Q: An exposed phenylalanine, with another right beside it, marks a helical site on a bacterial nucleotidyltransferase. How does this nanobody meet it?

Target: MSRLTNILAKLRAHEVELRERGVVHVAVFGSVVRSEHRADSDVDLFVDLTPKVADDFFAYAGIAADLEQIVGQEVDVARRDRLRAHVRPSAEAQAVYAF

Starting nanobody: QVQLQESGGGLVQAGGSLRLSCAASGHLSRSAIIGWFRQAPGKEREFVGAILLSDGITSYADSVKDRFTISRDNAKNTVYLEMNNLKPEDTAVYYCAAQDPYSYYSDGPAAFAYWGQGTQVTVSS

Structure prediction before any mutation:
């Protein structure tokens, strides 16, 4: 099972719990998707959040920590709507959504 | 497995500025929060502010909002607290702390698993 397929399976297995936390979407992007990663590379994730959770610093931080625990690897979590302007189009184009 | 060390404390006149550093040794998760707390004599530790290491978003206590700024330098594994327009009531021991990535995240000290030893800030009138 590829690293990407394994990560997606773990995220999908927790879809109900994550949606209850206010996660609307979660996607993998970056080197894992491009198959340019090393085994110890961080996993790049972006999320879409409900507005209430997006405005709550500790709720968002808790979601980021939960995603790292679910994936079982170090993750780089970002909000899709806060990706830098020169990064966002590429990230969105390459992204593979878990849900 | 994370050790934290504050530096930059000292004596400063009211209205002055001071920058504290929190140097981390060991590995910090990208989802980690580094917080700043302070404790005045005879009082409980109080939340000052925090930064999420993954994207640099910050949160501040109302009492220091607009006067204090938290920033990071990931290359140096260091977080800063820049304090401006200091007041005598800001006098305290200042601590940096890191939240356990598998605990309930909150602004309470019980949510933070790793603590520095503290640095004294004294603001004279």

A: All structures and binding effects here are computed predictions, not measurements. The binder's Ile33, Phe47, Ala50, Leu52, Ile57, Ser59, Tyr105 and Asp107 cover a hydrophobic patch formed by target Phe57, Phe58, Tyr60 and Ala61. The binder's CDR1 loop makes polar contacts with the target's acidic Asp42, Glu68, Glu74 and Asp76.

Q: Is the binder mutant p.Ile57Trp worth synthesizing for tighter binding?

A: Probably not; predicted binding looks unchanged. In CDR2, isoleucine lies against target Phe57, Tyr60 and Arg82. Tryptophan keeps both aromatics and trades Arg82 for target Asp55 and Asp56, apparently an even exchange. The starting design remains the baseline, which only an improvement replaces.

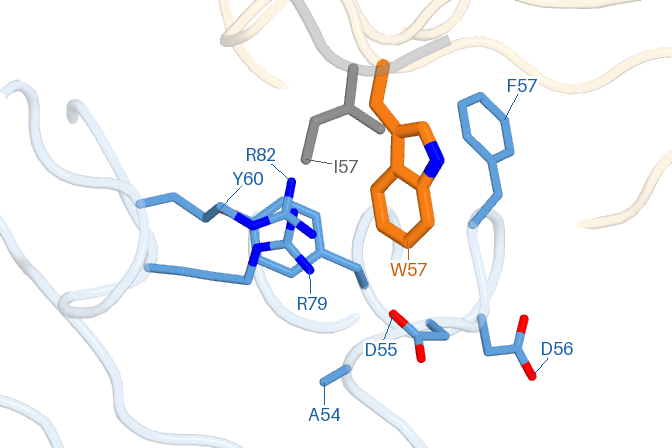
Mutation p.Ile57Trp near target Phe57, Tyr60 and Arg82, with the old side chain gray, the new one orange and target residues blue. Here and below, any dashes link polar atoms that lie close in one sampled model; a bond that most other predictions lack is treated as absent in the text.

Q: Briefly: p.Arg30Tyr with p.Asp107Leu, and binding?

A: Greatly impaired, in the prediction. Arg30 in CDR1 forms salt bridges with target Asp42 and Asp76, and Asp107 in CDR3 meets target Phe58. Tyrosine cannot replace that charge pairing, but the mutant has no reliable pose, and either mutation could be responsible.

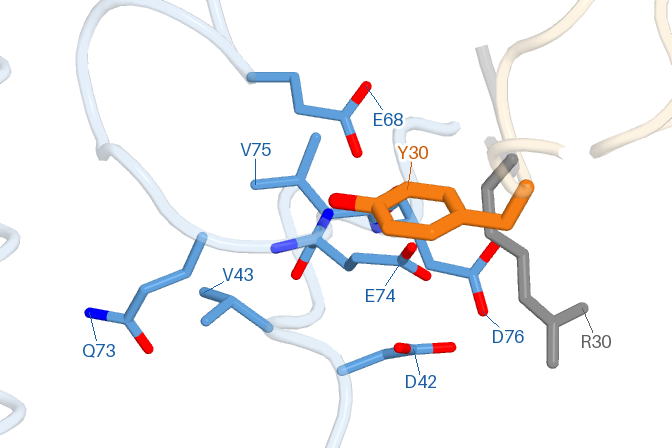
Mutation p.Arg30Tyr, overlaid on the baseline pose, near target Asp42 and Asp76.

Q: Explain what p.Ser103Arg with p.Phe112Tyr does to binding.

A: The pair enhances predicted binding and joins the baseline. Neither original CDR3 residue has a steady target contact. Arg103 forms a salt bridge with target Glu17, despite the target's positive Arg21 nearby, while Tyr112 grazes target Phe58. The bridge plausibly helps, though the two effects aren't separated.

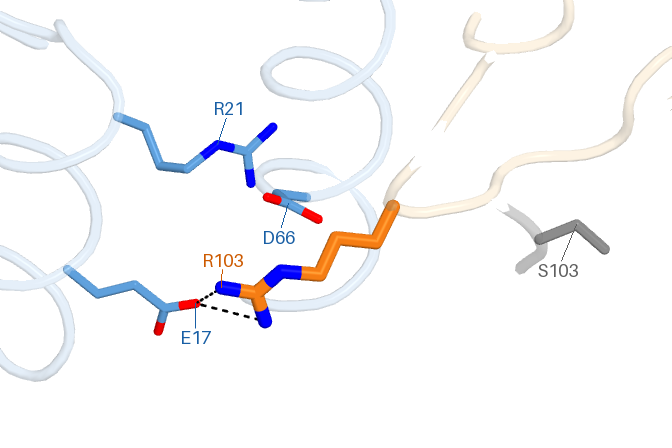
Mutation p.Ser103Arg near target Glu17, Arg21 and Asp66, with the old binder overlaid on the new pose.

Q: How do p.His27Ala and p.Tyr112Asp alter recognition of the target?

A: Predicted recognition worsens sharply, leaving no dependable pose. Alanine cannot make the hydrogen bond from CDR1's His27 to target Glu74, and aspartate would put a charge near target Phe58. Either might hurt.

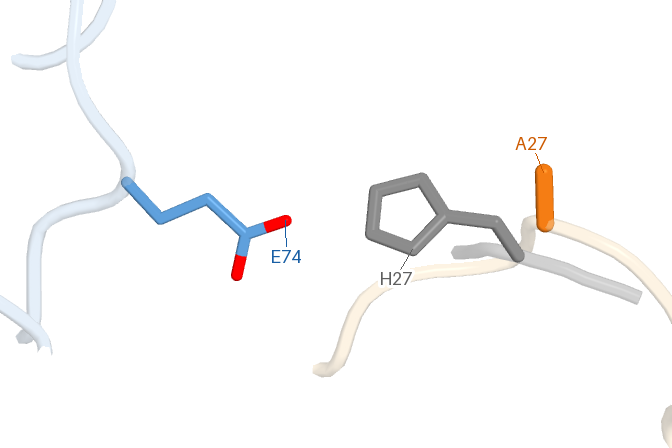
Mutation p.His27Ala, overlaid on the baseline pose, beside target Glu74.

Q: Is p.Leu52Glu with p.Thr58Trp worth making?

A: No, it is predicted to bind far worse, and its placement is uncertain. In CDR2, Leu52 nestles against target Phe57, Tyr60 and Ala61, while Thr58 only brushes that phenylalanine. Burying a charge there is probably costly, and the bulky tryptophan may also disturb the loop.

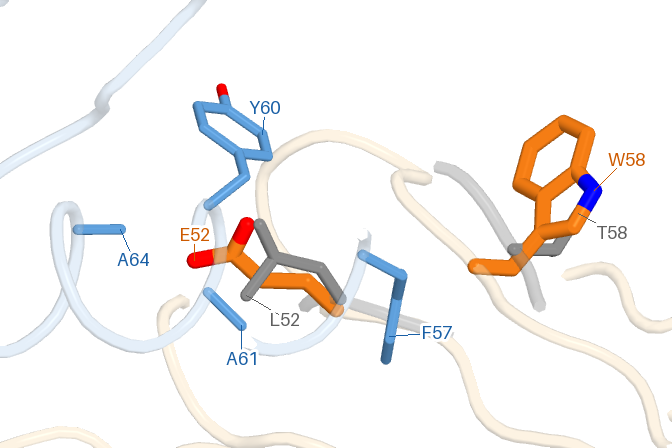
Mutations p.Leu52Glu and p.Thr58Trp, overlaid on the baseline pose, near target Phe57 and Tyr60.

Q: In short, p.Ile33Val with p.Asp55Tyr?

A: No real effect on computed binding. In CDR1, the shorter valine keeps target Phe57 but loses Phe58. In CDR2, Asp55 hydrogen-bonds to target Tyr60, whereas tyrosine lies along target Asp76, Val77 and Ala78. Binder Tyr102 gains target Gln69 and binder Ile57 loses target Arg82, so gains and losses may cancel.

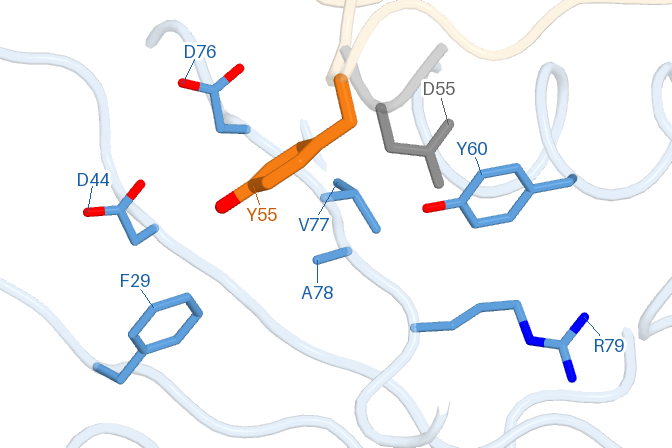
Mutation p.Asp55Tyr near target Tyr60, Asp76, Val77 and Ala78.

Q: What do p.Arg30Leu and p.Arg103Gly do to binding?

A: They are expected to impair it. Leu30 merely skims target Asp42, Glu74 and Val75, and Gly103 has no steady contact. Losing the salt bridges to target Asp76 and Glu17 probably outweighs a new contact between binder Tyr102 and target Gln69.

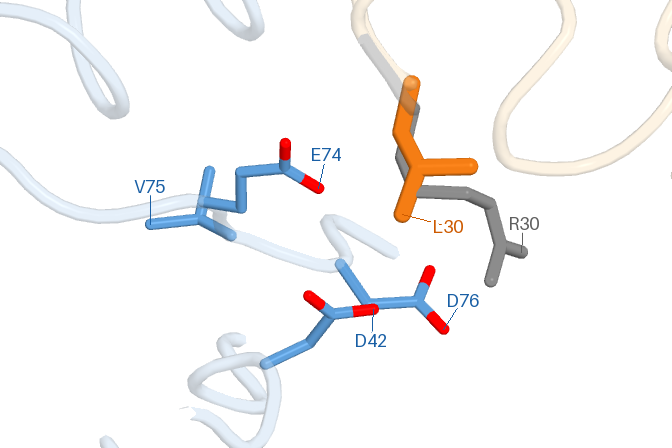
Mutation p.Arg30Leu near target Asp42, Glu74, Val75 and Asp76.

Q: How does p.Ser31Arg alter recognition?

A: Modelled recognition is about the same. This CDR1 residue still meets target Ala64 and Ala65, its hydrogen bond to target Glu68 becomes a salt bridge, and it bonds to the backbone of target Val75. Binder Arg30 gains salt bridges too, but binder His27, Ser29 and Asp55 lose hydrogen bonds, perhaps offsetting the gains.

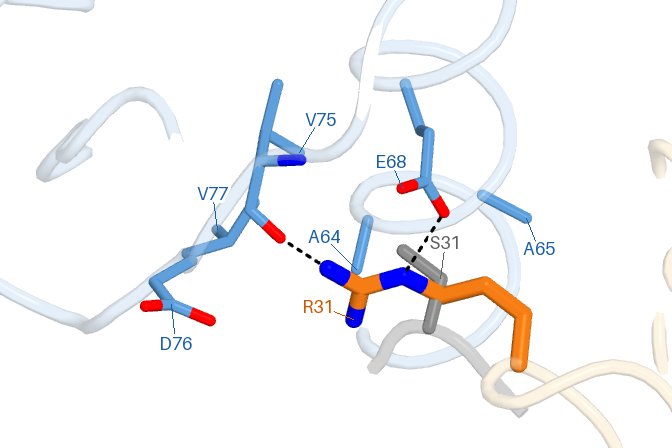
Mutation p.Ser31Arg near target Ala64, Ala65, Glu68 and Val75.

Q: Would p.Arg30His with p.Ser106Met be worth synthesizing?

A: No, predicted binding is much weaker, with no trustworthy pose. Histidine is shorter than arginine and mostly neutral, so the bridge to target Asp76 probably goes. Ser106 in CDR3 only grazes target Phe58, but methionine there could share the blame.

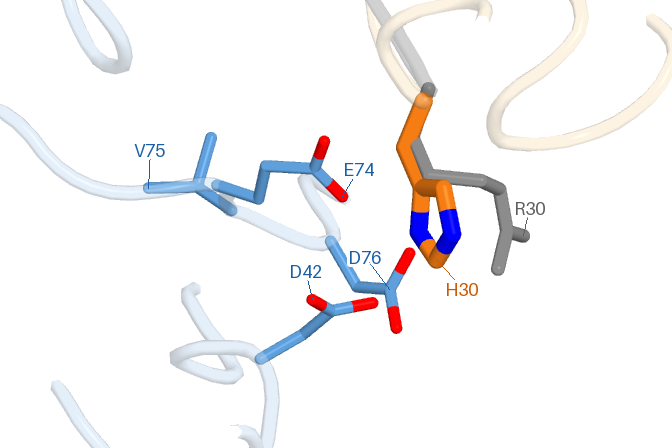
Mutation p.Arg30His near target Asp42 and Asp76.

Q: Briefly: p.Asp55Trp with p.Asp107Phe?

A: Little effect on predicted binding. Trp55 keeps target Tyr60, now bonding to its backbone, and spreads over target Val47, Ile63, Ala64, Val77 and Ala78. Phe107 reaches target Phe57 as well as Phe58, and binder Tyr102 gains contacts. However, binder Phe47, Ala50 and Ile57 each lose a contact, so the large rings may displace as much as they add.

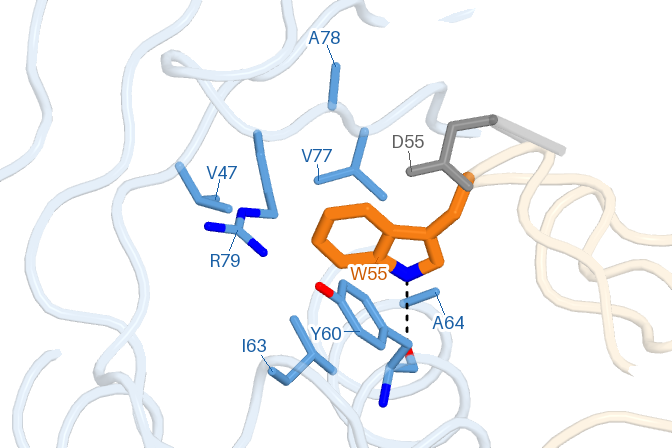
Mutation p.Asp55Trp near target Val47, Tyr60, Ile63 and Val77.

Q: Explain the effect of p.Thr58Ala.

A: It greatly enhances predicted binding and enters the baseline. Alanine, like threonine, hardly touches target Phe57; the changes lie elsewhere. Binder Leu52 gains target Ala64, and binder Ser54 gains target Asp76 and Val77, while binder Ser31 and Ile57 lose target Ala65 and Tyr60, respectively. The smaller side chain may let CDR2 settle more favorably.

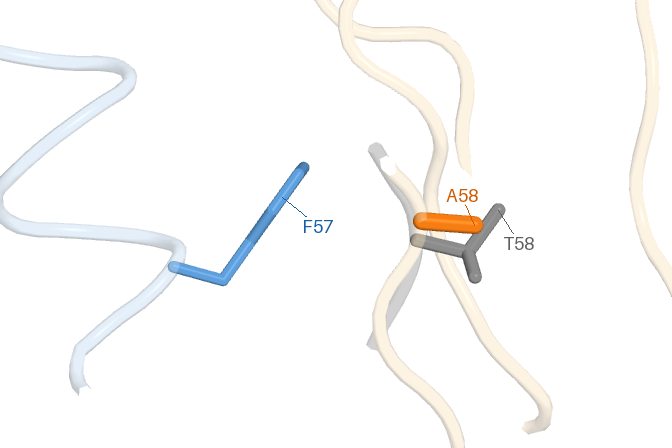
Mutation p.Thr58Ala beside target Phe57.

Q: How does recognition change with p.Leu52Ile and p.Asp107Glu?

A: It is predicted to worsen greatly. Glu107 still meets target Phe58, but Ile52 loses target Ala64, and binder Ser54 leaves target Asp76 and Val77. Isoleucine branches nearer the backbone and may undo the CDR2 fit, though the longer glutamate could also matter.

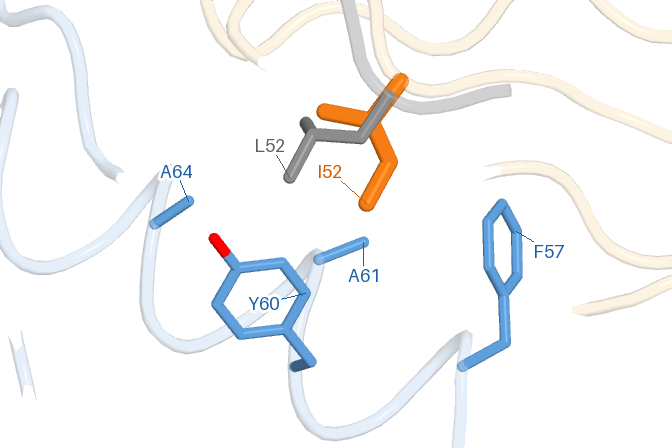
Mutation p.Leu52Ile near target Phe57, Tyr60, Ala61 and Ala64.

Q: Is p.Asp107Ile worth making?

A: No, it is expected to bind far worse. Isoleucine keeps the contact with target Phe58. Binder Ser31 and Ile33 gain contacts, but binder Leu52 loses target Ala64 and binder Ser54 loses target Asp76. This position may therefore influence how the whole binder sits, beyond how hydrophobic its own contact is.

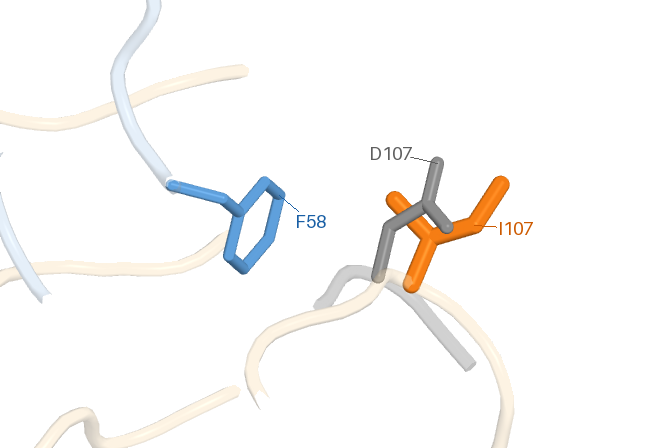
Mutation p.Asp107Ile beside target Phe58.

Q: In brief, p.Arg30Asn with p.Leu52Ile?

A: Computed binding falls steeply. Asn30 offers hydrogen bonds to target Asp42 and Asp76 in place of a salt bridge, and Ile52 again misses target Ala64. The binder shifts, and its framework Phe47 leaves target Phe58. Lost charge and altered shape may both contribute.

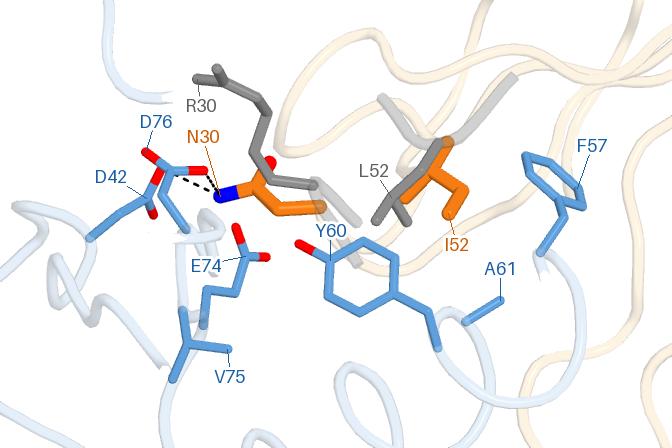
Mutations p.Leu52Ile and p.Arg30Asn with target Asp42, Phe57, Tyr60 and Asp76.

Q: What does p.Ser29Asn do to binding?

A: It leaves predicted binding essentially unchanged. Asparagine preserves this CDR1 position's hydrogen bond to target Glu68 and adds packing against target Glu68 and Glu74, which seems to bring little.

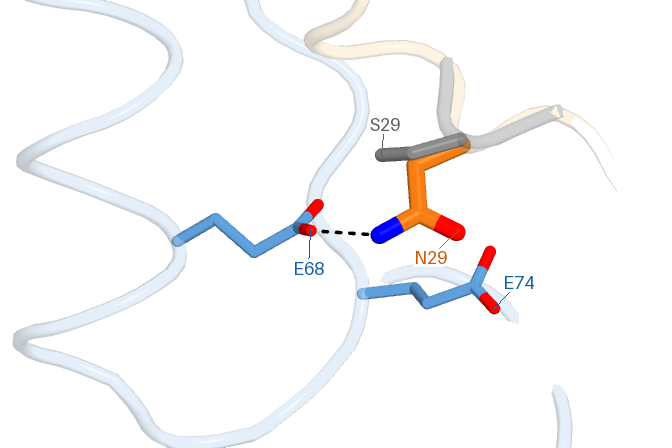
Mutation p.Ser29Asn near target Glu68 and Glu74.

Q: How do p.Asp107Ile and p.Tyr112Asn together alter recognition?

A: Modelled recognition is far worse, and no clear pose emerges. Both original residues border target Phe58. Since p.Asp107Ile is already damaging alone, the asparagine's share is unknown.

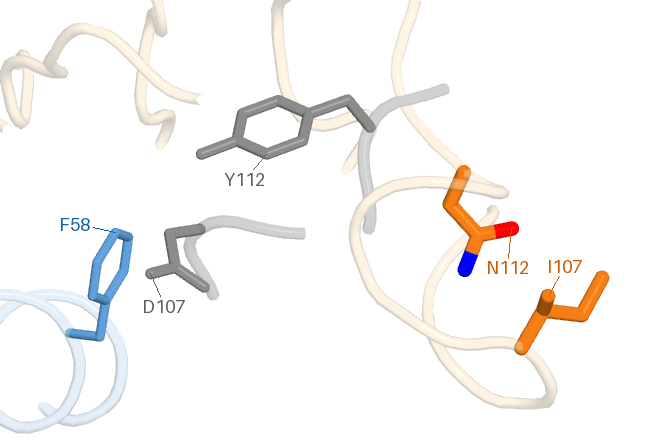
Mutations p.Asp107Ile and p.Tyr112Asn, overlaid on the baseline pose, beside target Phe58.

Q: Is p.Asp100Gln with p.Ala111Ser worth synthesizing?

A: Likely yes: predicted binding improves, and both join the baseline. Neither CDR3 position contacts the target steadily, before or after, and binder Ile33 loses target Phe58, so contacts don't explain the gain. Removing a negative charge might suit this acidic site.

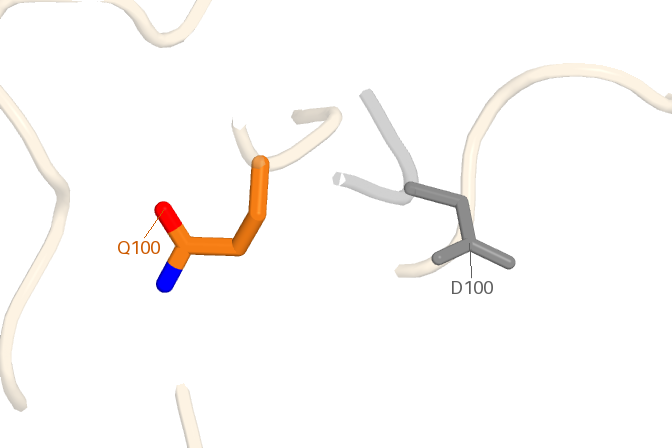
Mutation p.Asp100Gln, with the old binder overlaid on the new pose and no target residue close enough to draw.

Q: Briefly: p.Ser106Gln and binding?

A: Severely impaired, by prediction. Serine and glutamine both just brush target Phe58, so the contacts offer no explanation. The loop may need a small residue here.

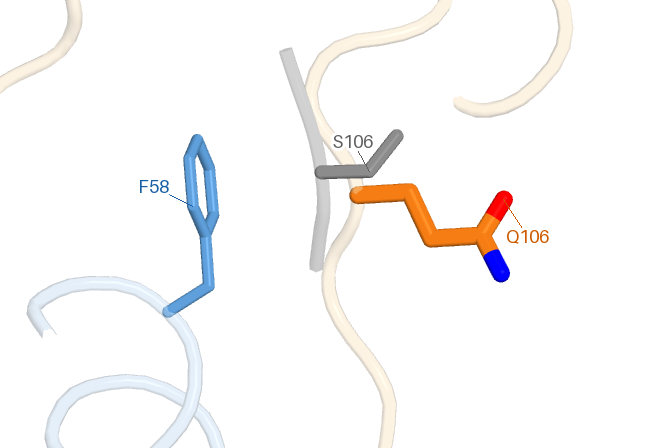
Mutation p.Ser106Gln beside target Phe58.

Q: Explain what p.Ala58Thr with p.Arg103Ser does.

A: These reversions greatly impair predicted binding. In the baseline, Arg103 bridges target Glu17 and Asp66; serine manages only hydrogen bonds to target Arg21 and Asp66. Thr58 still grazes target Phe57, but reverses a mutation that helps on its own. Both probably contribute.

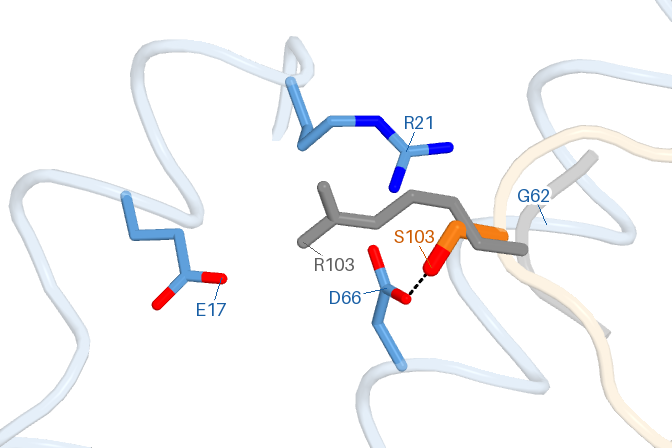
Mutation p.Arg103Ser near target Glu17, Arg21 and Asp66.

Q: Which design comes out best overall?

A: The one carrying p.Thr58Ala, p.Asp100Gln, p.Ser103Arg, p.Ala111Ser and p.Phe112Tyr. It is predicted to bind far better than the start, with a confidently modelled interface.

Its sequence: QVQLQESGGGLVQAGGSLRLSCAASGHLSRSAIIGWFRQAPGKEREFVGAILLSDGIASYADSVKDRFTISRDNAKNTVYLEMNNLKPEDTAVYYCAAQQPYRYYSDGPASYAYWGQGTQVTVSS

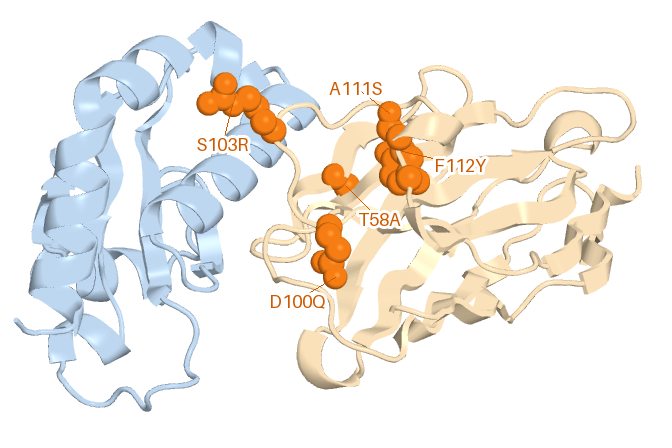
The final complex, with the target pale blue, the binder pale orange and side chains that differ from the start as orange spheres.

Q: So what does this target want from a binder?

A: The predictions favor a closely fitted, largely hydrophobic center. Binder Ile33, Phe47, Ala50, Leu52 and Ile57 cover target Phe57, Phe58 and Tyr60, and a small alanine at binder position 58 seems to help Leu52 and Ser54 settle. Around that center, they favor arginine at binder positions 30 and 103, the first facing target Asp76 and the second target Glu17 and Asp66. Hydrogen-bonding side chains at binder positions 27, 29 and 31 serve target Glu74 and Glu68.

They also favor keeping the binder's Ser106 and Asp107, where glutamine and isoleucine, respectively, are costly on their own. Every mutant replacing binder Arg30 or Leu52 fares worse, though always with a second mutation. Larger aromatics at binder positions 55 and 57 add contact without a predicted gain in binding.